The target was an acyl carrier protein from a Gemmatimonadales bacterium, or possibly one domain of it. Its binding site was largely helical, with a hydrophobic patch beside a serine-bearing, acidic stretch that ran into a loop. An arginine-bearing helix lay at the edge.

Target sequence: MGDESRISSRVRQLLAQVLDVPPDSIGPGFSADSTGGWTSLNHLMLVSQLESEFEVVFSNQEIGELTSFTAIIEALGRRLDAGT

Starting design, an antibody Fv: VH: QVQLQQSDAELVKPGASVKISCKASGYPNNRPYFHWVKQKPEQGLEWIGYIMLLFGFTKYNEKFKGKATLTADKSSSTAYMQLNSLTSEDSAVYFCKMIPLSYWGQGTTLTVSS VL: DIVMTQSQKFMSTSLGNRVSVTCKASQNIGSLVAWFQQKPGQSPKTLIYSASRRYSGVPDRFTGSGSGTDFTLTINNVQSEDLAEYFCQQNYNGTITFGGGTKLEIK

Computed backbone of the complex, before any changes:
Amino acid sequence: MGDESRISSRVRQLLAQVLDVPPDSIGPGFSADSTGGWTSLNHLMLVSQLESEFEVVFSNQEIGELTSFTAIIEALGRRLDAGT
Amino acid sequence: QVQLQQSDAELVKPGASVKISCKASGYPNNRPYFHWVKQKPEQGLEWIGYIMLLFGFTKYNEKFKGKATLTADKSSSTAYMQLNSLTSEDSAVYFCKMIPLSYWGQGTTLTVSS
Amino acid sequence: DIVMTQSQKFMSTSLGNRVSVTCKASQNIGSLVAWFQQKPGQSPKTLIYSASRRYSGVPDRFTGSGSGTDFTLTINNVQSEDLAEYFCQQNYNGTITFGGGTKLEIK
């Protein structure tokens, strides 16, 4: 992923804000399975903020897969790099 | 194809209120943010705020809190901006802008005249 | 608030030339910059997002570059229809601020 540190930093901030958790708690293993605050409501809020922030639109299949810090980084990388 | 259709131009007196609409068609989902932007001649563009269509959450530029109220109707994909206590300083063209995909409405001209 | 500064309000060029419009952010905003074009009496049209990504249908003579605080929109092979005002926009952290605009003229 190009600019991964920049993308990763921003994704961490968005996750922390939406889920109301410390940014430092968000590492490679952070996922919907590892936290109780990743509700369906917060998931759709997160997806919408990712779409707004990065100017991308995710498919329904992608939305179902955006359930971890790493998965989000990979999906954004694909969307942002595919524009080249 | 996505289109944003705004309501017609308004000519109003000082002290009145106005409600401007922005209807989206052709957008593939119900998650866009509708942003509102003010443009006066010679003064550039000012961001007013947004409303998120899906959940109705809003965020305002502090300058416009109390002046603007943003609402939306999810079933019709229509965003609304109400402007209160109008003065000549509110005379401008107002645009809605959809994010993501950055579509712009055609603009609504508001003229506040005594 | 993040201030976006376009230091040149007017630029003049000739058809076929290259012109660069600059924009400076008051803080590091990564690549979260868009550029748009506005012709008199028209609504804005988005050209570039994420600093360098071209929107569909935008001619490839428009290119964007930069990251952090310094951003550039470059118009290669300027055409008569490129006479317009150009604005940068930031959307870091969900808010929007605009540059003051740069009007492009043909000599």

Binder residues are marked HC for the heavy chain or LC for the light chain, and unmarked residues belong to the target. Numbering is sequential along each chain and follows no antibody scheme. All structures and effects on binding came from a structure prediction model and its assessment of the interface, not from measurement.

In the starting design, the second HC loop covered the hydrophobic patch of L41, L44 and M45. HC R31 formed a salt bridge with E51, the third HC loop lay along E55 to V57, and the light chain reached R10, E53, E55 and L80. Each variant was made from the running best and compared with it.

The first variant, HC L101P, greatly reduced predicted binding. The leucine, in the third HC loop, had rested against V57 while its backbone hydrogen-bonded to E55. With proline there, the model found no reliable placement for the binder. Proline lacks an amide hydrogen and restricts the backbone, so it probably removed the bond to E55 and may also have bent the loop.

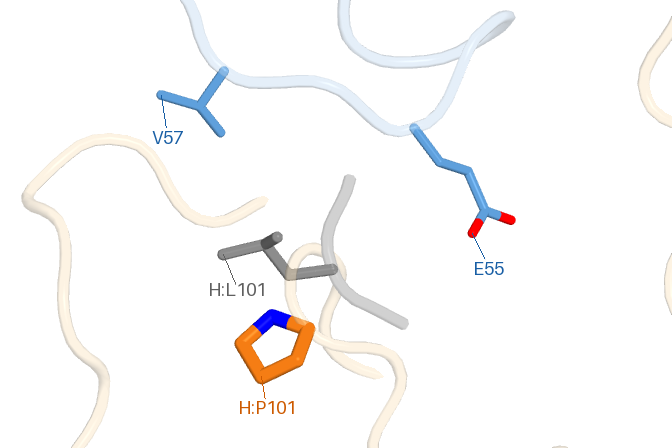
HC L101P is shown with E55 and V57, with the old side chain in gray, the new one in orange and target residues in blue. Only one of the repeated predictions is pictured each time, with dashes for its possible hydrogen bonds; some don't hold up in repeat predictions, and the text doesn't count them.

HC R31L/M52S/L54A was a far poorer predicted binder. HC R31, in the first loop, had paired with E51 and hydrogen-bonded to the backbone of F58, neither of which a leucine side chain can do. In the second loop, HC M52 had only grazed M45 and S48, and HC L54 had grazed L44. Loss of the arginine was the most obvious explanation, but the changes came together and the resulting complex was too uncertain to interpret.

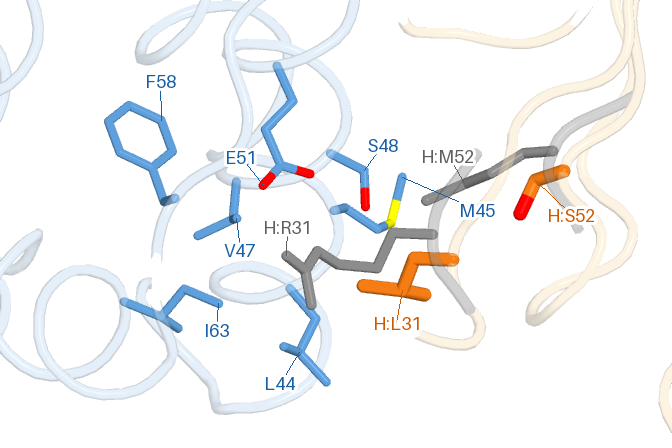
HC R31L/M52S is laid onto the earlier pose among L44, M45, S48, E51 and F58.

The combination of HC F55I/I99D and LC Y92P was predicted to be severely damaging. HC F55 had spread its ring across L41, L44 and M45, HC I99 had lain against S52, and LC Y92 had lightly touched R10, Q13 and E53. No dependable pose remained. Isoleucine may have covered less of the patch, aspartate brought negative charge toward an acidic surface, and proline could have distorted the third LC loop.

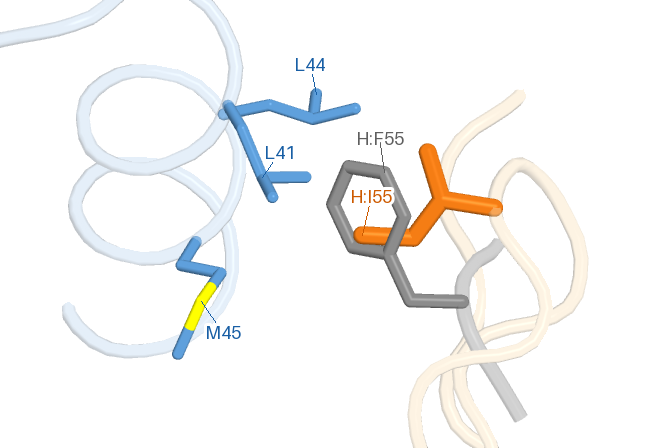
HC F55I appears beside L41, L44 and M45.

HC Y33F made the design less likely to bind, by the model. This first-loop tyrosine had sat against S48 and S52, and without its hydroxyl the binder could not be placed with confidence. A polar ring tip plausibly suited the serines, although no hydrogen bond had been seen that would explain the loss.

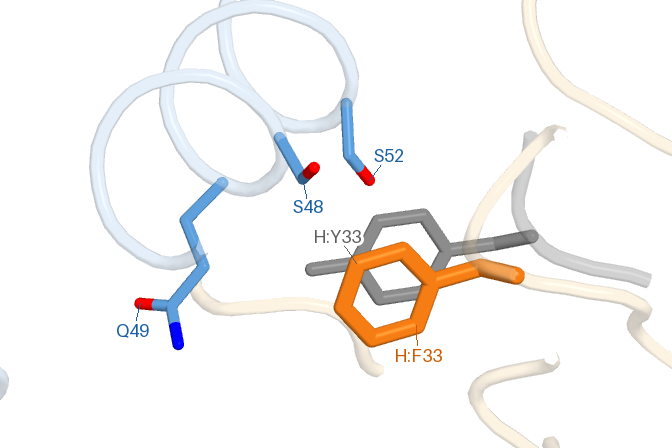
HC Y33F is superimposed on the earlier pose near S48, Q49 and S52.

Predicted binding fell sharply with HC F57N/L101G and LC L32A. HC F57 had contacted M45, HC L101 had met V57 and E55, and LC L32 had leaned on E53. Each replacement took away nonpolar surface, and glycine probably loosened the loop that bonded to E55. The model settled on no clear complex, and the share of each change was unknown.

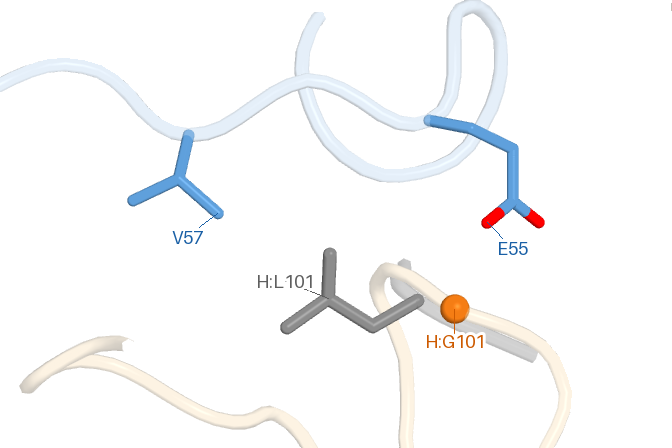
HC L101G is drawn with E55 and V57.

HC M52L with LC G30Y improved predicted binding, and the variant became the running best. The leucine settled against M45 and S48, which methionine had only brushed. In the first LC loop, glycine had scarcely reached R6, whereas tyrosine lay against R10 and Q13 and hydrogen-bonded to the latter. LC N93 also gained a backbone hydrogen bond to E53. Tyrosine suits long polar side chains, offering a ring for their aliphatic stems and a hydroxyl for their tips, but either change could have supplied the gain.

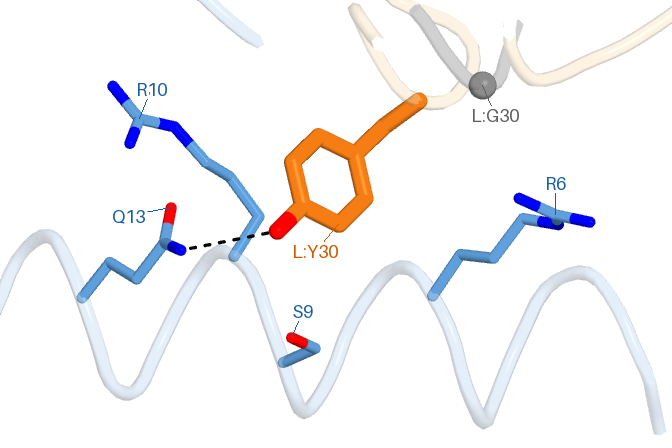
LC G30Y is shown with R6, S9, R10 and Q13.

On this new background, HC L52W/L54K with LC Y92N was much less likely to bind, according to the model. HC L52 had fitted against M45 and S48, HC L54 now contacted L44, and LC Y92 lay along R10 and bonded to Q13. The variant had no trustworthy pose. Tryptophan may have been too bulky, lysine was a poor match for a hydrophobic patch, and asparagine lacked the reach of tyrosine.

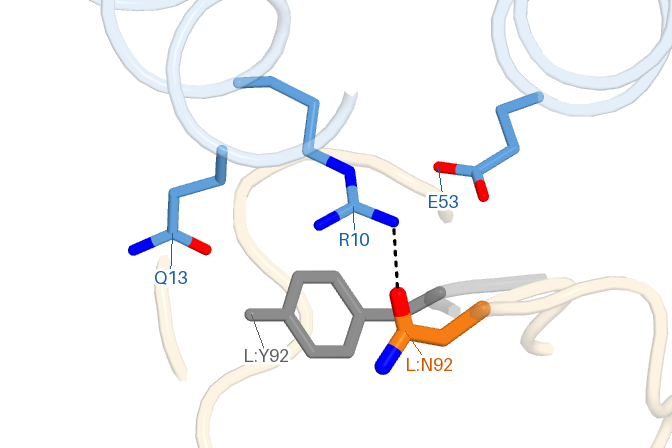
LC Y92N appears with R10, Q13 and E53.

HC Y27R with LC S50N/N93G also reduced predicted binding greatly, leaving the binder's position unresolved. HC Y27 had made only glancing contact with V57, as had LC S50 with F54 and L80. LC N93 had bonded to E53 through its backbone, which glycine could in principle still do. Added loop flexibility was a possible cause, but the contacts did not explain so large a loss.

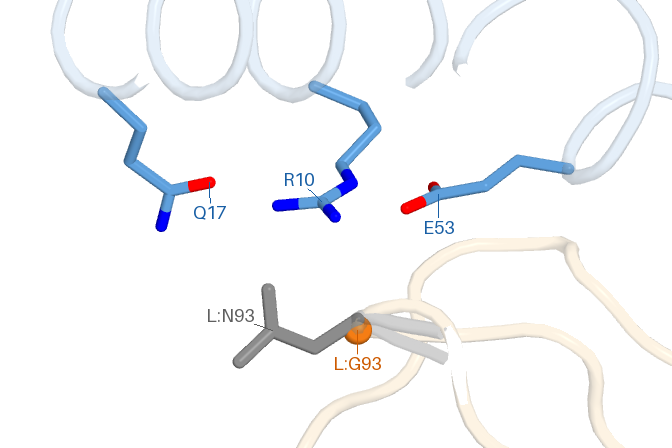
LC N93G is drawn beside R10, Q17 and E53.

HC Y33F was tried again on the current running best and was predicted to be strongly damaging. As before, the tyrosine had rested on S48 and S52, and phenylalanine gave no reliable complex. The changes at HC 52 and LC 30 had evidently not made the hydroxyl dispensable.

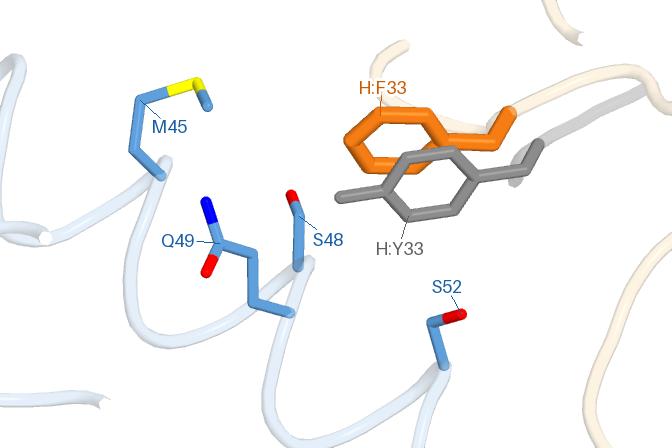
HC Y33F is laid onto the earlier pose with M45, S48, Q49 and S52.

The single change LC R53D gave a far poorer predicted binder. This arginine of the second LC loop had lain against L80 and hydrogen-bonded to its backbone, and the model could not confidently dock the variant. Aspartate is much shorter and cannot donate to a backbone carbonyl. Its charge may also have been repelled by the neighboring D81.

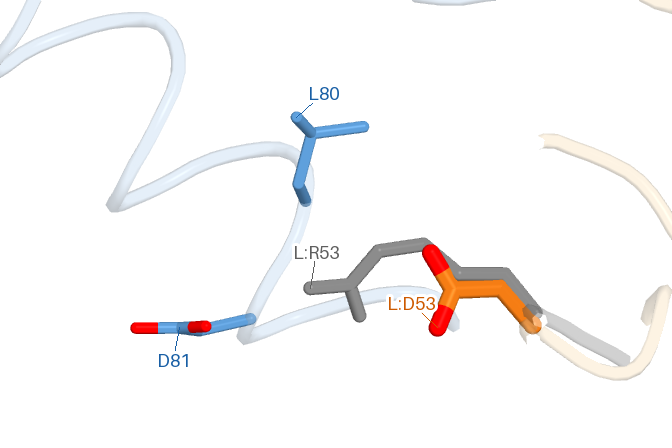
LC R53D is superimposed on the earlier pose beside L80 and D81.

With HC F55V and LC Y49D, predicted binding was again much reduced. HC F55 had covered L41, L44 and M45, while the framework residue LC Y49 had contacted E55 and bonded to the backbone of G83. No convincing pose survived. Valine probably left part of the patch bare, and aspartate would have set like charges together near E55. Both replacements of HC F55 had thus fared badly, though neither was tested alone.

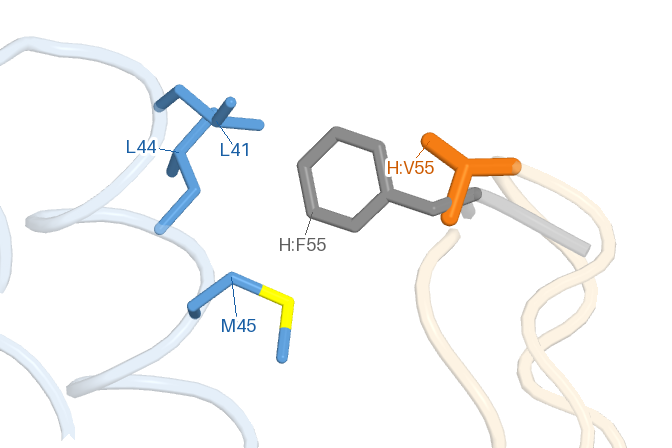
HC F55V is laid onto the earlier pose with L41, L44 and M45.

The model judged HC I99L/L101E far less likely to bind and gave it no definite placement. Both residues lay in the third HC loop, where HC I99 had met S52 and HC L101 had contacted V57 and bonded to E55. Glutamate would have replaced a nonpolar contact with a negative charge close to E55. That seemed the harsher change, although the altered branching at HC 99 could also have mattered.

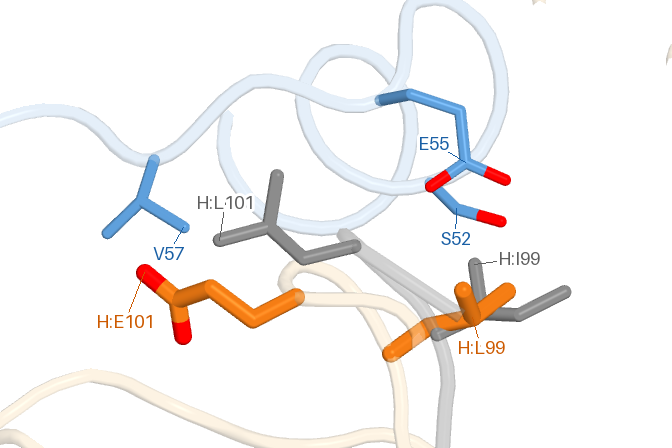
HC I99L/L101E is superimposed on the earlier pose with S52, E55 and V57.

LC G94N was predicted to be advantageous and was carried forward. The glycine, in the third LC loop, had only skimmed E53. Asparagine formed a hydrogen bond to S52, and the adjacent LC N93 gained one to R10. Because the change stood alone, the gain could be assigned to it, most plausibly because a short amide had the right reach for the serine.

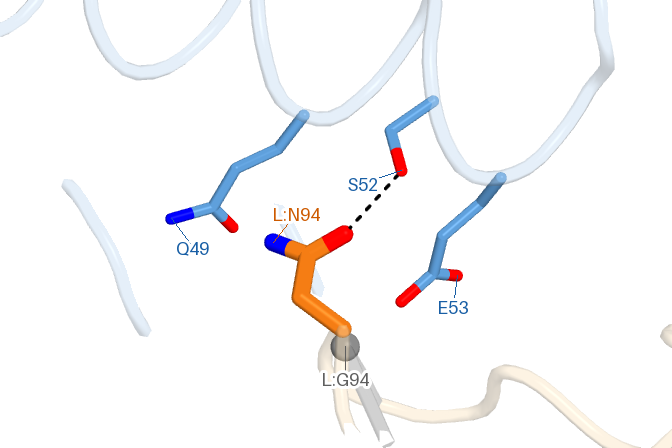
LC G94N is shown with Q49, S52 and E53.

LC I29V/L32A/Y92V left predicted binding essentially unchanged, and the running best was retained. LC 29 had no steady target contact before or after. Alanine at LC 32 kept the contact with E53 but lost R10, and valine at LC 92 gave up the hydrogen bonds to R10 and Q13, merely brushing R10 and E53. The backbone bond from LC N93 to E53 also disappeared. These contacts were apparently dispensable here, a reminder that a visible hydrogen bond need not contribute much.

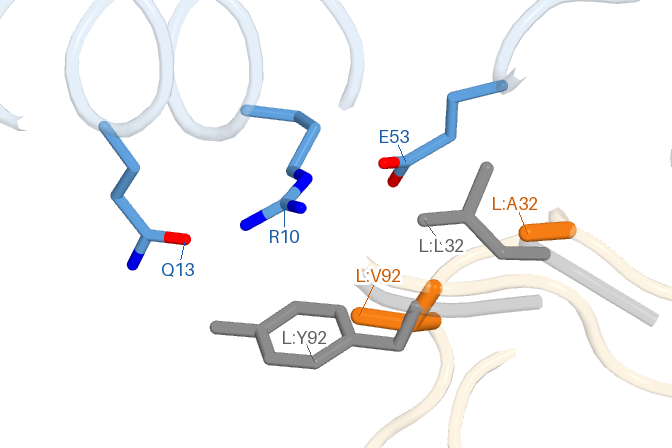
LC L32A/Y92V appears with R10, Q13 and E53.

HC Y33F with LC A51I/Y92V was a poorer predicted binder. The pose shifted, with HC F33 lying on L44, M45 and S48 and leaving S52. LC V92 met Q17, while LC 51 still had no steady contact. HC Y27 and HC P28 came against V57, and HC N29 bonded to the F58 backbone, but HC R31 lost its links to E51 and F58, and HC L52 lost M45. The new contacts apparently did not repay those losses.

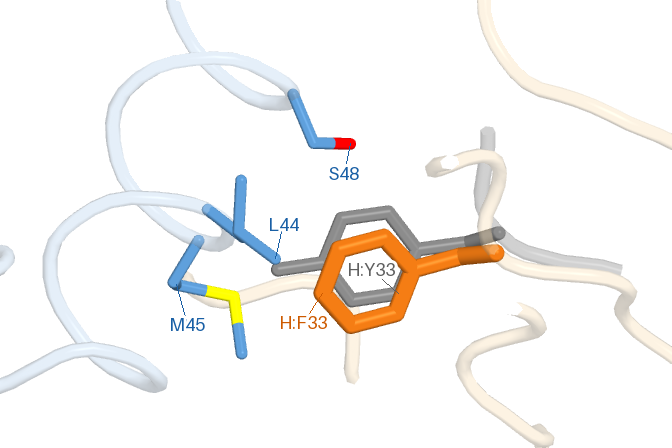
HC Y33F is shown with L44, M45 and S48, with the old binder laid onto the new pose.

Made alone on the same running best, HC Y33F greatly reduced predicted binding. The ring again moved to L44, M45 and S48, and the same HC R31 and HC L52 contacts were lost. HC P28 reached V57, while HC N29 touched I63 and bonded to the F58 backbone. Removing the hydroxyl was therefore enough to shift the modelled pose. Tyrosine probably held the binder in register by favoring the serines, whereas phenylalanine was drawn toward the hydrophobic patch.

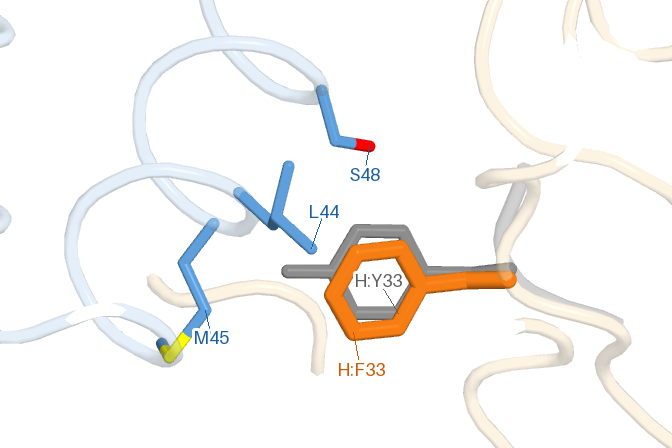
HC Y33F appears beside L44, M45 and S48, with the old binder superimposed on the new pose.

LC N94T was predicted to be highly damaging. Asparagine had hydrogen-bonded to S52, and threonine left no credible pose. Loss of that bond alone seemed insufficient, since earlier designs had docked with glycine there. Threonine branches close to the backbone and may have crowded the site or resisted a loop conformation open to both glycine and asparagine.

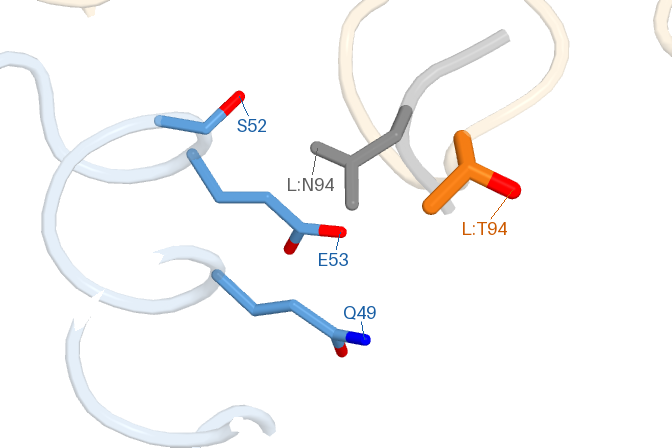
LC N94T is laid onto the earlier pose near Q49, S52 and E53.

HC F57L with LC S31L/I96L was a better predicted binder and became the running best. Leucine at HC 57 preserved the contact with M45, suggesting that a ring was unnecessary there. LC 31 exchanged a hydrogen bond to R6 for faint contacts with R6, F54 and L80, and LC 96 had no steady target contact in either form. A subtly better fit was possible, but the contacts did not clearly explain the gain or single out a change.

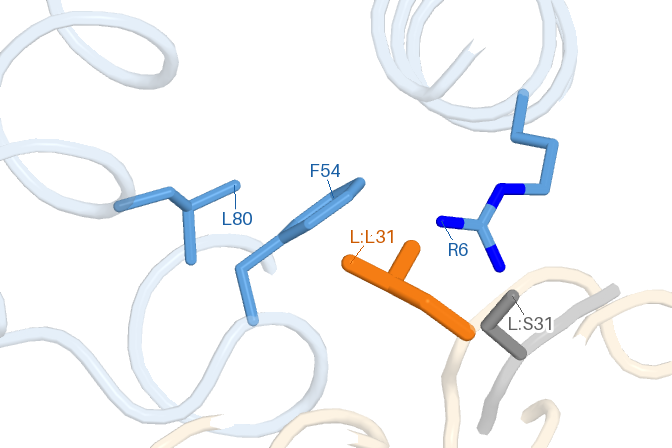
LC S31L is drawn with R6, F54 and L80.

That variant was the best overall, carrying HC M52L/F57L and LC G30Y/S31L/G94N/I96L. It was a far better predicted binder than the starting design, and its interface was modelled with confidence.

Final design: VH: QVQLQQSDAELVKPGASVKISCKASGYPNNRPYFHWVKQKPEQGLEWIGYILLLFGLTKYNEKFKGKATLTADKSSSTAYMQLNSLTSEDSAVYFCKMIPLSYWGQGTTLTVSS VL: DIVMTQSQKFMSTSLGNRVSVTCKASQNIYLLVAWFQQKPGQSPKTLIYSASRRYSGVPDRFTGSGSGTDFTLTINNVQSEDLAEYFCQQNYNNTLTFGGGTKLEIK

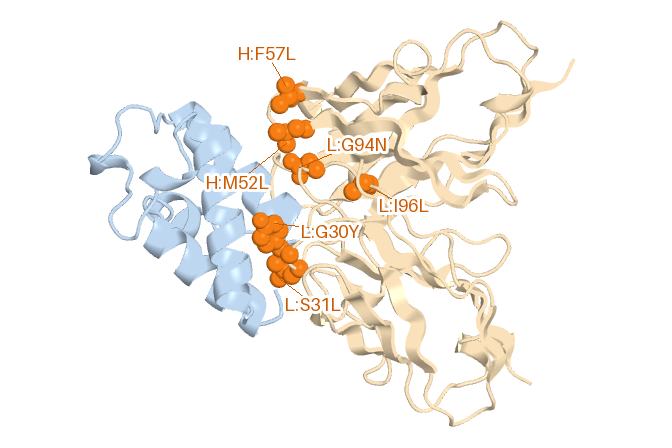
The whole final complex is shown with the target in pale blue, the binder in pale orange and the side chains that differ from the start as orange spheres.

Against this target, the predictions favored nonpolar cover for L41, L44 and M45, supplied by phenylalanine at HC 55 and leucines at HC 52, HC 54 and HC 57. Beside that patch they favored well-placed polar groups: tyrosine at HC 33 over S48 and S52, asparagine at LC 94 bonding to S52, and arginine at HC 31 facing E51 and the F58 backbone. The third HC loop supplied nonpolar side chains and a backbone able to bond to E55, and arginine was preferred to aspartate at LC 53 near L80. Tyrosine at LC 30 extended the interface over R6 to Q13, while LC 32 and LC 92 accepted smaller side chains in one late variant.

The clearest things to avoid, each isolated by a single change, were phenylalanine at HC 33, proline at HC 101, aspartate at LC 53 and threonine at LC 94. With less certainty, because the changes came in groups, the predictions also disfavored shrinking HC F55, removing HC R31, putting charge or great bulk over the hydrophobic patch, and bringing acidic side chains near the stretch from E51 to E55.